The target is a bacterial DinB-like domain-containing protein.

Target sequence: MVFSKDELIGALSHEVNVLRHLITKIDADAVDFRATPKQRSNIELVRYLMVQGPALTTAIKTGVFDGAAWGAAQGAADQLDLAGLDAVLATHPAWFAEQIGAMSDDDMRGTIQLFGGPMSRGAHFVTMLLANYAAYRTQLFCSLKLCGREELNTSNLWRGADSAPSA

Starting binder sequence: SLEDLLEYIIQELWYDFFQAADDQDEEELEKIEKILKRIIKILKKRGTPKAKKVAKEAEVLLENVEIQIRKIRERKRRER

Predicted complex (target, then binder):
Amino acid sequence: MVFSKDELIGALSHEVNVLRHLITKIDADAVDFRATPKQRSNIELVRYLMVQGPALTTAIKTGVFDGAAWGAAQGAADQLDLAGLDAVLATHPAWFAEQIGAMSDDDMRGTIQLFGGPMSRGAHFVTMLLANYAAYRTQLFCSLKLCGREELNTSNLWRGADSAPSA
Amino acid sequence: SLEDLLEYIIQELWYDFFQAADDQDEEELEKIEKILKRIIKILKKRGTPKAKKVAKEAEVLLENVEIQIRKIRERKRRER
């Protein structure tokens, strides 16, 4: 395989950690900010990512999207404020380690038919899950800059940390 | 089988739903809603155990499509 399960778990954990860092930058008056009418608000983006991480992981493992589980998770996410969403996201790195760590290398190489085309499970994790985190946390990053956090930069986006102070 | 084909289509419609929800695209969501209602009608008419199972799967997606349409319409009303 091109990458190990531990490398994938580390990459997913990093995505969650950067998202959680960006959540700390959502000021109280920016929670419902929407950059345009045709995209999610800041809190809707966080809810989406909190739900999609486990939902897509489970779908990739089984080869089937569980719509009933998704609907229940989305309903629960709709009831959470940012603090509640952050608390759930904090549990996701360990959850990824458990769920992906239990998969065999043969499972990871196995081809499944999911969402428009057959790919290996490993490829689905990259194209559907890692890319999904990166795309929407970047959208959140840009949205935060638009609604009052112009100081955010690539340290916030790539490292999930504030820049070191200049001398 | 027809039930297997329709189950595959419902699985793919989840992806279409996620894209339409991301775009806040009420018109696309309404198209998905119409397709799902037709699929459910076909499956209920067939009435096999598989058809009943797949109809319930379609109803789950339909419920979520309708929730999203309602959210978009309510937001548009508040913004007027």

All structures and binding effects described here are computed estimates that only experiments could confirm.

## Trial 1

Together, Q11M, E12F and F17Q in the binder's first helix are predicted to impair binding severely relative to the starting design, the initial reference. Met11 packs against target Phe65 and Phe115 but lacks the hydrogen bond from Gln11 to the Phe65 backbone. Phe12 cannot reproduce the hydrogen bonds from Glu12 to the backbone of target Phe115 and Gly116, and Gln17 gives up the packing of Phe17 on target Trp70. Binder Tyr8, Trp14 and Asn64 also lose contacts, suggesting a broader loosening.

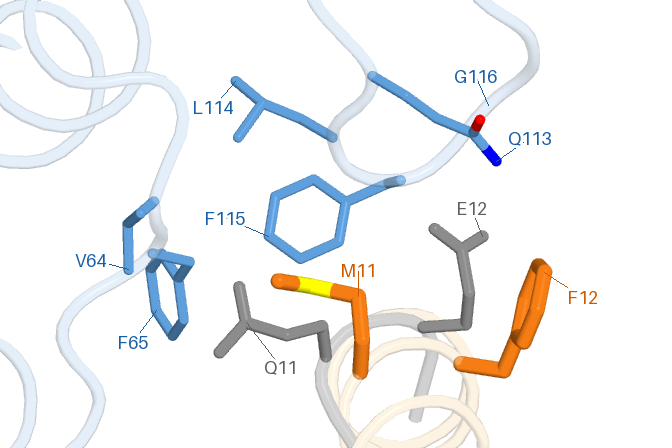
Q11M and E12F near target Phe65, Phe115 and Gly116, with old side chains in gray, new ones in orange and target residues in blue. Dashes in these pictures mark polar contacts in a single prediction; only those that persist from model to model count as bonds in the text.

## Trial 2

With W14M and D22E, the modelled interface deteriorates sharply, and the binder cannot be placed reliably. In the reference, binder Trp14 lies against target Phe65, Gly67, Trp70 and Phe115, a surface that a slender methionine probably covers poorly. Binder Asp22 forms a salt bridge with target Arg40 and a hydrogen bond with Tyr136; glutamate keeps the charge but extends its reach. Either change could be responsible.

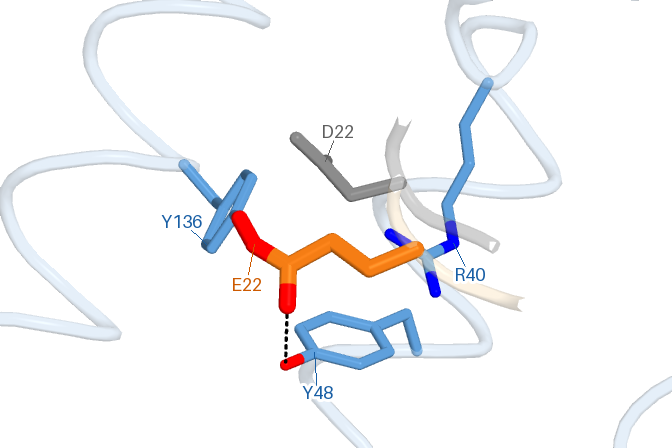
D22E with target Arg40, Tyr48 and Tyr136.

## Trial 3

The combination of Q11L, F17G and V60L underperforms badly in silico and gives no dependable binding geometry. Leu11 cannot donate the hydrogen bond of Gln11 to target Phe65, while Gly17 removes the ring facing target Trp70 and may weaken the first helix. In the third helix, Val60 rests on target Gly67 and Ala68, where leucine may be too long.

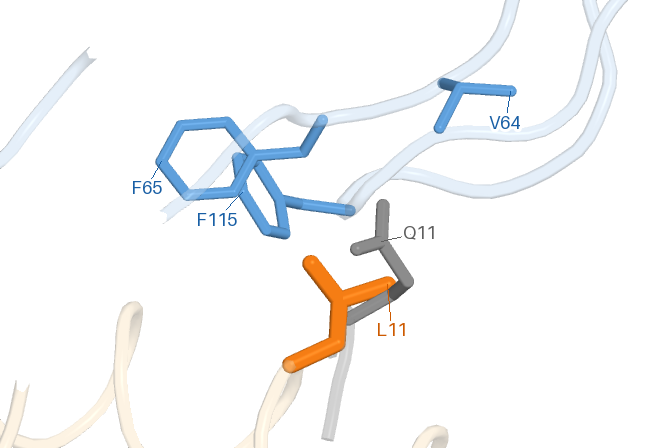
Q11L with target Val64, Phe65 and Phe115.

## Trial 4

Y8V and D23S, both in the first helix, are predicted to destabilize the complex. The short Val8 loses the packing of Tyr8 on target Gln113, whereas binder position 23 stays peripheral, only grazing target Lys38 and now Gln39. Binder Gln11 also disengages from target Phe65, and Trp14 from Phe115, so the tyrosine may help seat this end of the helix.

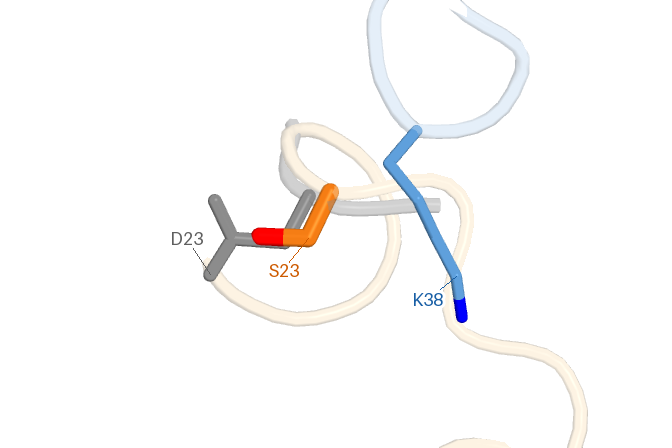
D23S beside target Lys38.

## Trial 5

Introducing F18T and Q24Y is predicted to impair binding greatly, leaving the binder's position uncertain. Phe18 of the first helix normally packs against target Phe65 and Trp70, and a small, polar threonine would be expected to leave a gap there. Tyr24 puts a bulky ring in the following loop, where Gln24 lies along target Lys38 and Gln39.

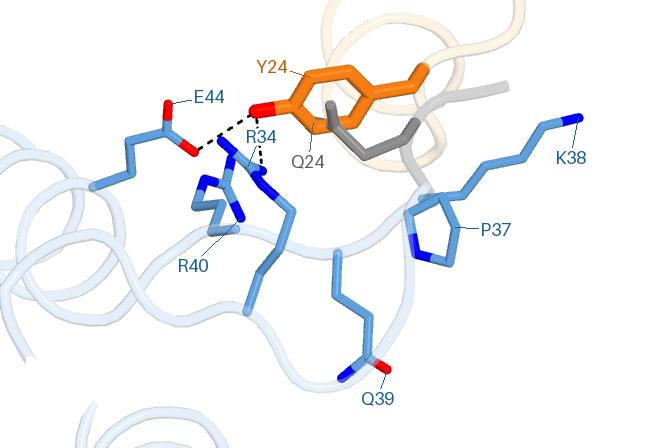
Q24Y near target Arg34, Pro37, Lys38, Gln39 and Arg40.

## Trial 6

The modelled interface deteriorates markedly with A21S, D23E and K71Y, and no trustworthy arrangement emerges. Binder Ala21 and Asp23 only brush target Arg40 and Lys38, respectively. The clearest chemical loss is in the third helix, where tyrosine cannot replace the salt bridge between Lys71 and target Asp78, although its share of the effect is unresolved.

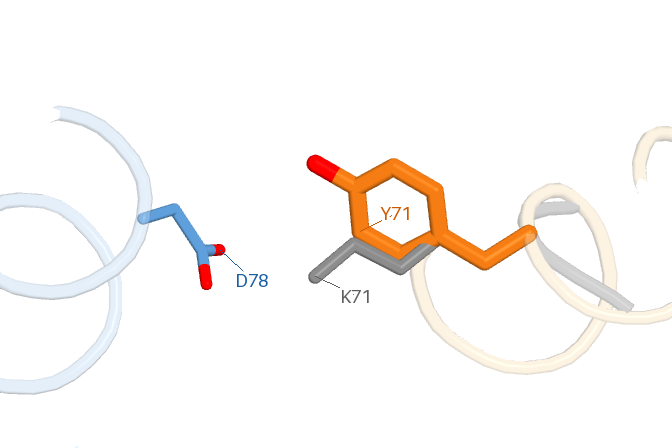
K71Y beside target Asp78, with the variant laid onto the reference pose.

## Trial 7

W14V, F18T and D22V are predicted to destabilize the complex strongly, to the point that its geometry is unclear. They remove the rings of binder Trp14 and Phe18, both of which meet target Phe65 and Trp70, along with the carboxylate facing target Arg40. All the replacements are small and β-branched, so they probably both bury less surface and favor a helix less.

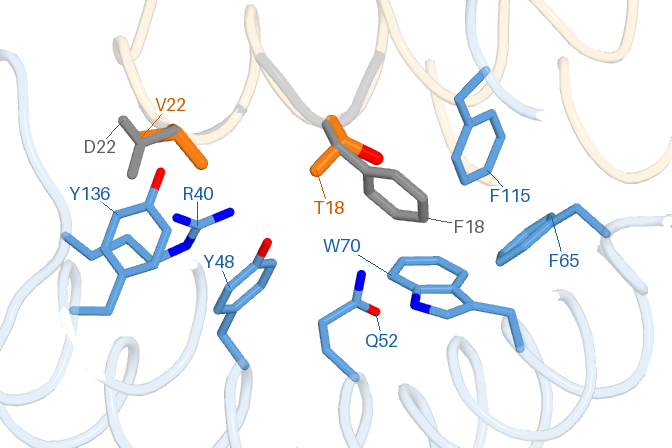
D22V and F18T, laid onto the reference pose, with target Arg40, Phe65, Trp70 and Tyr136.

## Trial 8

The variant carrying A21V and I32L outperforms the starting design in silico. Val21, like the alanine it replaces, only skims target Arg40, and position 32 in the binder's second helix makes no lasting target contact before or after. Binder Asp22 stops packing on Arg40 but retains the salt bridge. These contacts do not explain the gain, which might arise from packing within the binder. Both mutations are carried into a new reference.

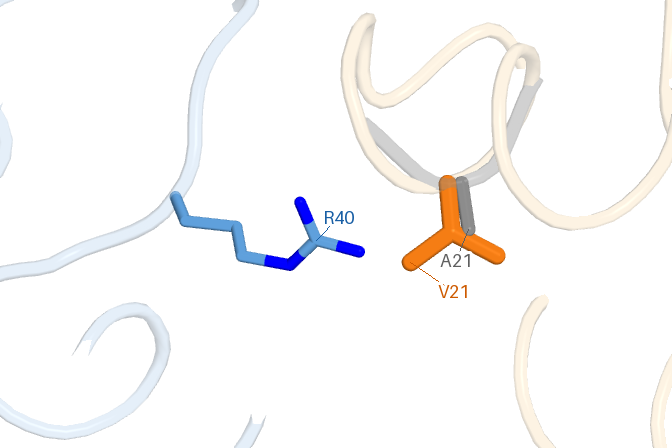
A21V beside target Arg40.

## Trial 9

Adding D22A, R38K and R75W is predicted to improve binding. Ala22 surrenders the salt bridge to target Arg40 and the hydrogen bond to Tyr136, keeping only marginal contacts, while binder Lys38, like the arginine before it, has no stable target contact. In the third helix, Arg75 hydrogen-bonded to the backbone of target Pro37 but sat close to the like-charged target Arg34. Trp75 packs against both without that charge, and binder Gln24 gains a hydrogen bond to Arg34.

Relief of repulsion is a plausible explanation, though no mutation is tested separately. This variant becomes the reference, with all three retained.

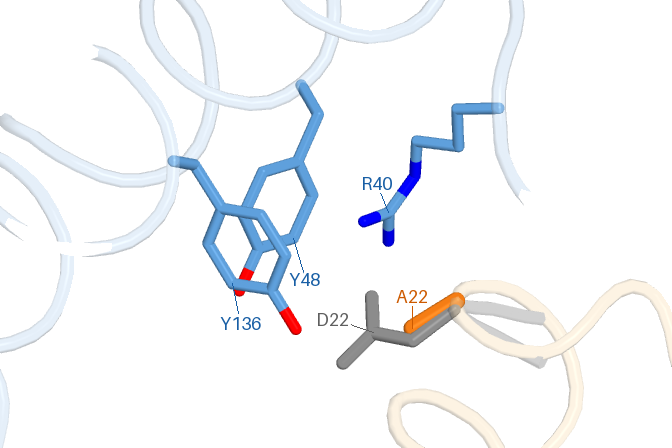
D22A with target Arg40, Tyr48 and Tyr136.

## Trial 10

F17N with N64T underperforms the updated reference in silico. Binder Phe17 and Asn64 pack against target Trp70 from the first and third helices, and neither replacement maintains that contact. Binder Glu12 also loses its hold on target Phe115, and Phe18 its packing on target Gln52, a contact the reference has acquired. Support around Trp70 may therefore help position the rest of the interface.

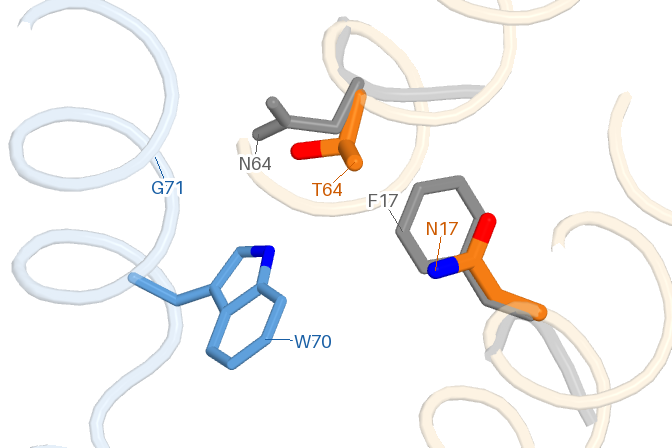
N64T and F17N near target Trp70 and Gly71.

## Trial 11

F18L, A22R and N64D are predicted to impair binding substantially, with no well-defined complex resulting. Leu18 remains hydrophobic but lacks the flat ring that meets target Gln52, Phe65 and Trp70. Arg22 would bring positive charge near target Lys38 and Arg40, and Asp64 would place a carboxylate against Trp70. Each is a possible liability.

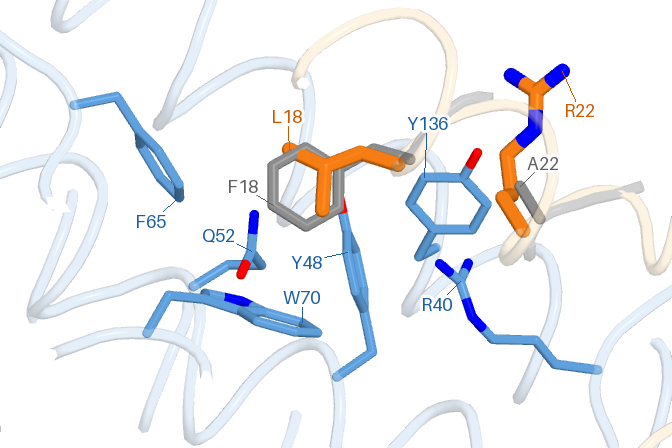
F18L and A22R, laid onto the reference pose, with target Arg40, Gln52, Phe65 and Trp70.

## Trial 12

Under Y8E, E12F and Q24R, the modelled interface deteriorates considerably. Binder position 8 remains only lightly in contact with target Gln113. Phe12 does pack on target Phe115 and Gly116 here, but again forfeits the backbone hydrogen bonds of Glu12. Arg24 hydrogen-bonds to the backbone of target Pro37, yet exchanges the Gln24 hydrogen bond to target Arg34 for a close approach of like charges. Binder Gln11 also loses its hydrogen bond to target Phe65, and Phe18 its contact with Gln52.

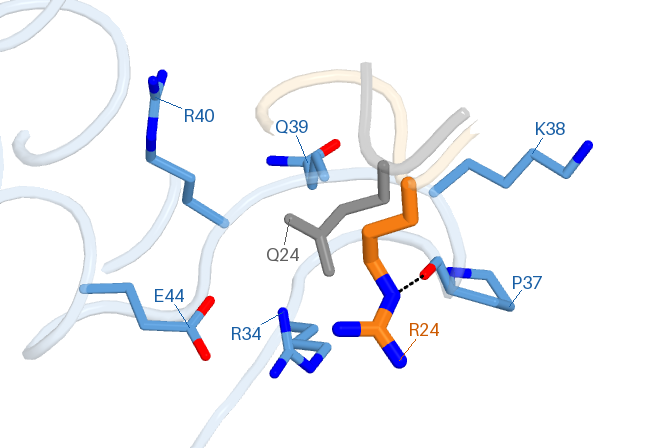
Q24R among target Arg34, Pro37, Lys38 and Gln39.

## Trial 13

Y8K, F18W and N64Y together are predicted to destabilize the complex severely. Lys8 makes no persistent contact, but the larger rings reach further: Trp18 adds target Leu56 and Phe115, and Tyr64 adds target Gln74 and Gly71, hydrogen-bonding to the latter's backbone. Meanwhile, binder Glu12 loses its hydrogen bond to target Phe115, Trp14 its packing on that residue, and Val60 its contact with target Gly67. The extra bulk may push the binder out of register.

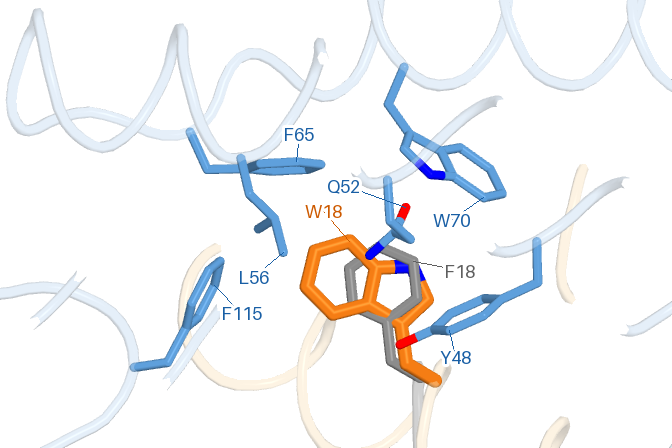
F18W with target Gln52, Leu56, Phe65, Trp70 and Phe115.

## Trial 14

The pair Y15L and K71L is predicted to impair binding. Binder Tyr15 packs on target Phe115, which Leu15 scarcely reaches, and both the Glu12 hydrogen bond and the Trp14 packing to that residue disappear. Neutral Leu71 also abandons the salt bridge with target Asp78. The cost could come from either site or both.

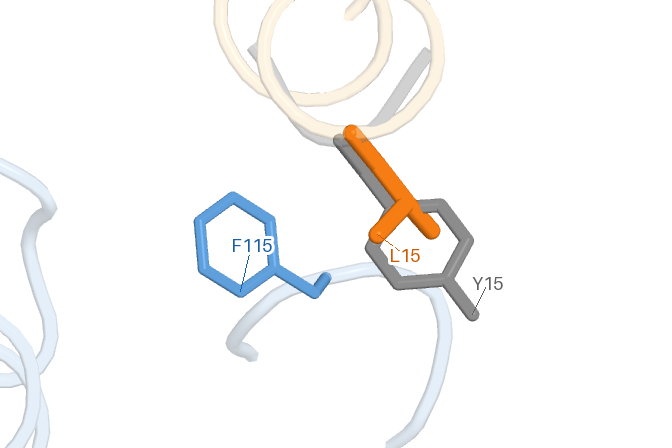
Y15L beside target Phe115.

## Trial 15

With D23R and Q24Y, the design underperforms by a wide margin in silico and finds no convincing orientation. Arg23 reverses a binder charge near target Lys38, which may introduce repulsion. Tyr24 removes the amide that hydrogen-bonds to target Arg34 and may crowd Lys38 and Gln39. This echoes trial 5, although Q24Y is never tested alone.

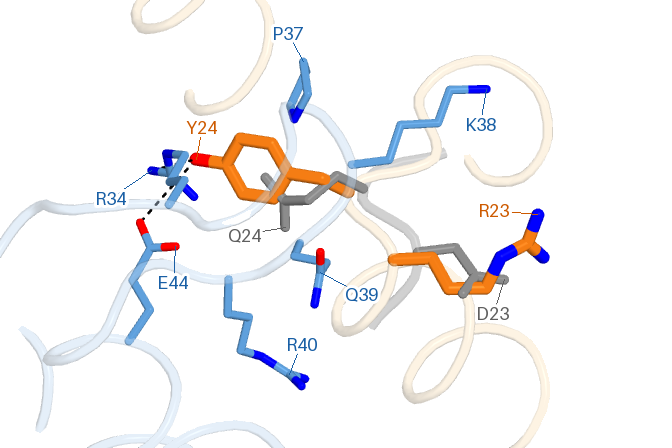
Q24Y and D23R near target Arg34, Lys38, Gln39 and Arg40.

## Trial 16

F18Y and Q24D cause the modelled interface to deteriorate drastically, and the binding mode is unresolved. Tyr18 adds a hydroxyl that may be hard to accommodate among target Gln52, Phe65 and Trp70. Asp24 might seem suited to the basic target Arg34 and Lys38, but it is shorter than glutamine and may not preserve the same contacts.

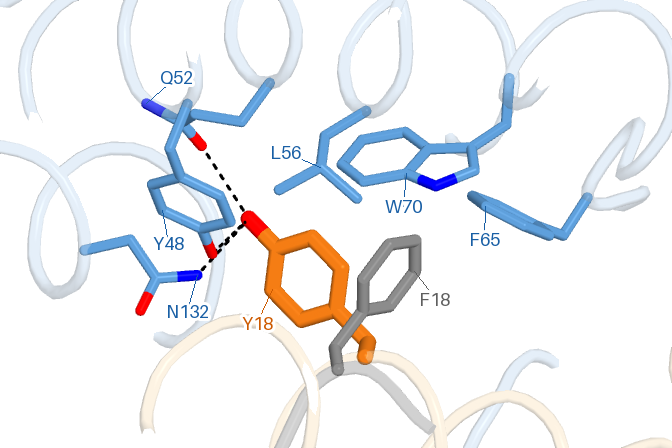
F18Y with target Gln52, Leu56, Phe65 and Trp70.

## Trial 17

Combining F18Y with W75Y is predicted to impair binding heavily. Tyr75 keeps the packing of Trp75 on target Arg34 and Pro37. Tyr18 still meets target Phe65 and Trp70 but trades Gln52 for Phe115, and binder Glu12 loses its contacts with target Phe115 and Gly116. A shift caused by the hydroxyl at position 18 would be consistent with trial 16, though the smaller ring at 75 may also contribute.

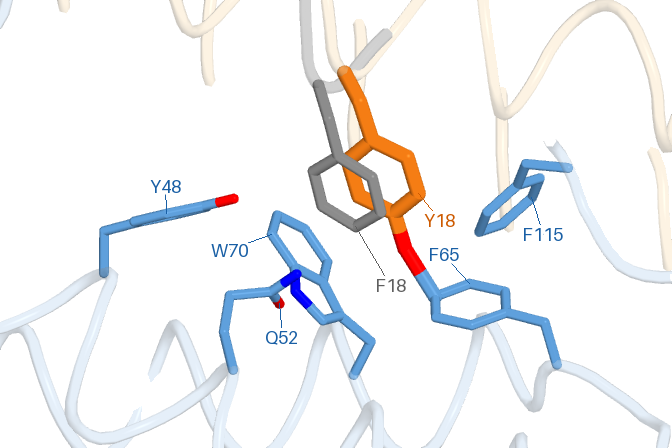
F18Y with target Gln52, Phe65, Trp70 and Phe115.

## Final design and target preferences

The best design is that of trial 9, carrying A21V, D22A, I32L, R38K and R75W. It outperforms the starting design in silico, and its interface is predicted with confidence.

Final binder sequence: SLEDLLEYIIQELWYDFFQAVADQDEEELEKLEKILKKIIKILKKRGTPKAKKVAKEAEVLLENVEIQIRKIREWKRRER

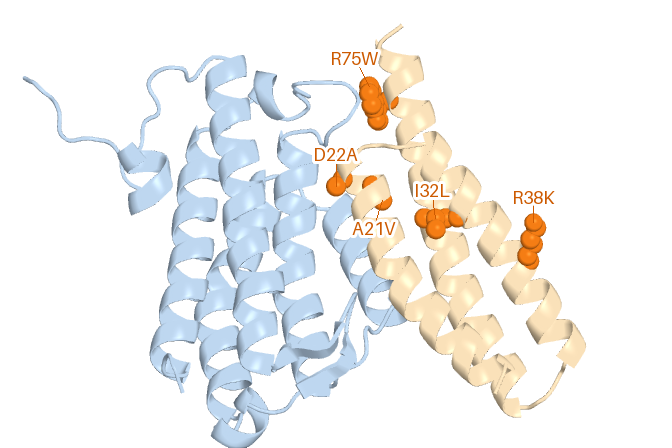
The final complex, with the target in pale blue, the binder in pale orange and side chains that differ from the start as orange spheres.

Because mutations were always combined, preferences at individual positions are inferences. The predictions favor an aromatic face of binder Trp14, Tyr15, Phe17 and Phe18 against target Phe65, Trp70 and Phe115. Fit appears especially important at position 18, where every variant with a smaller, larger or hydroxylated side chain fares far worse. Around this core, they favor Gln11 and Glu12 for hydrogen bonds to the target backbone, compact Val60 against target Gly67 and Ala68, Asn64 against target Trp70, and a positive Lys71 opposite target Asp78.

Near the basic target residues Arg34, Lys38 and Arg40, the predictions favor neutral Gln24 and aromatic Trp75, and alanine can replace the salt-bridging aspartate at binder position 22. They disfavor arginine at positions 22 to 24, hydrophobic replacements for the backbone-binding residues, and added bulk that makes new contacts at the expense of those with target Phe115.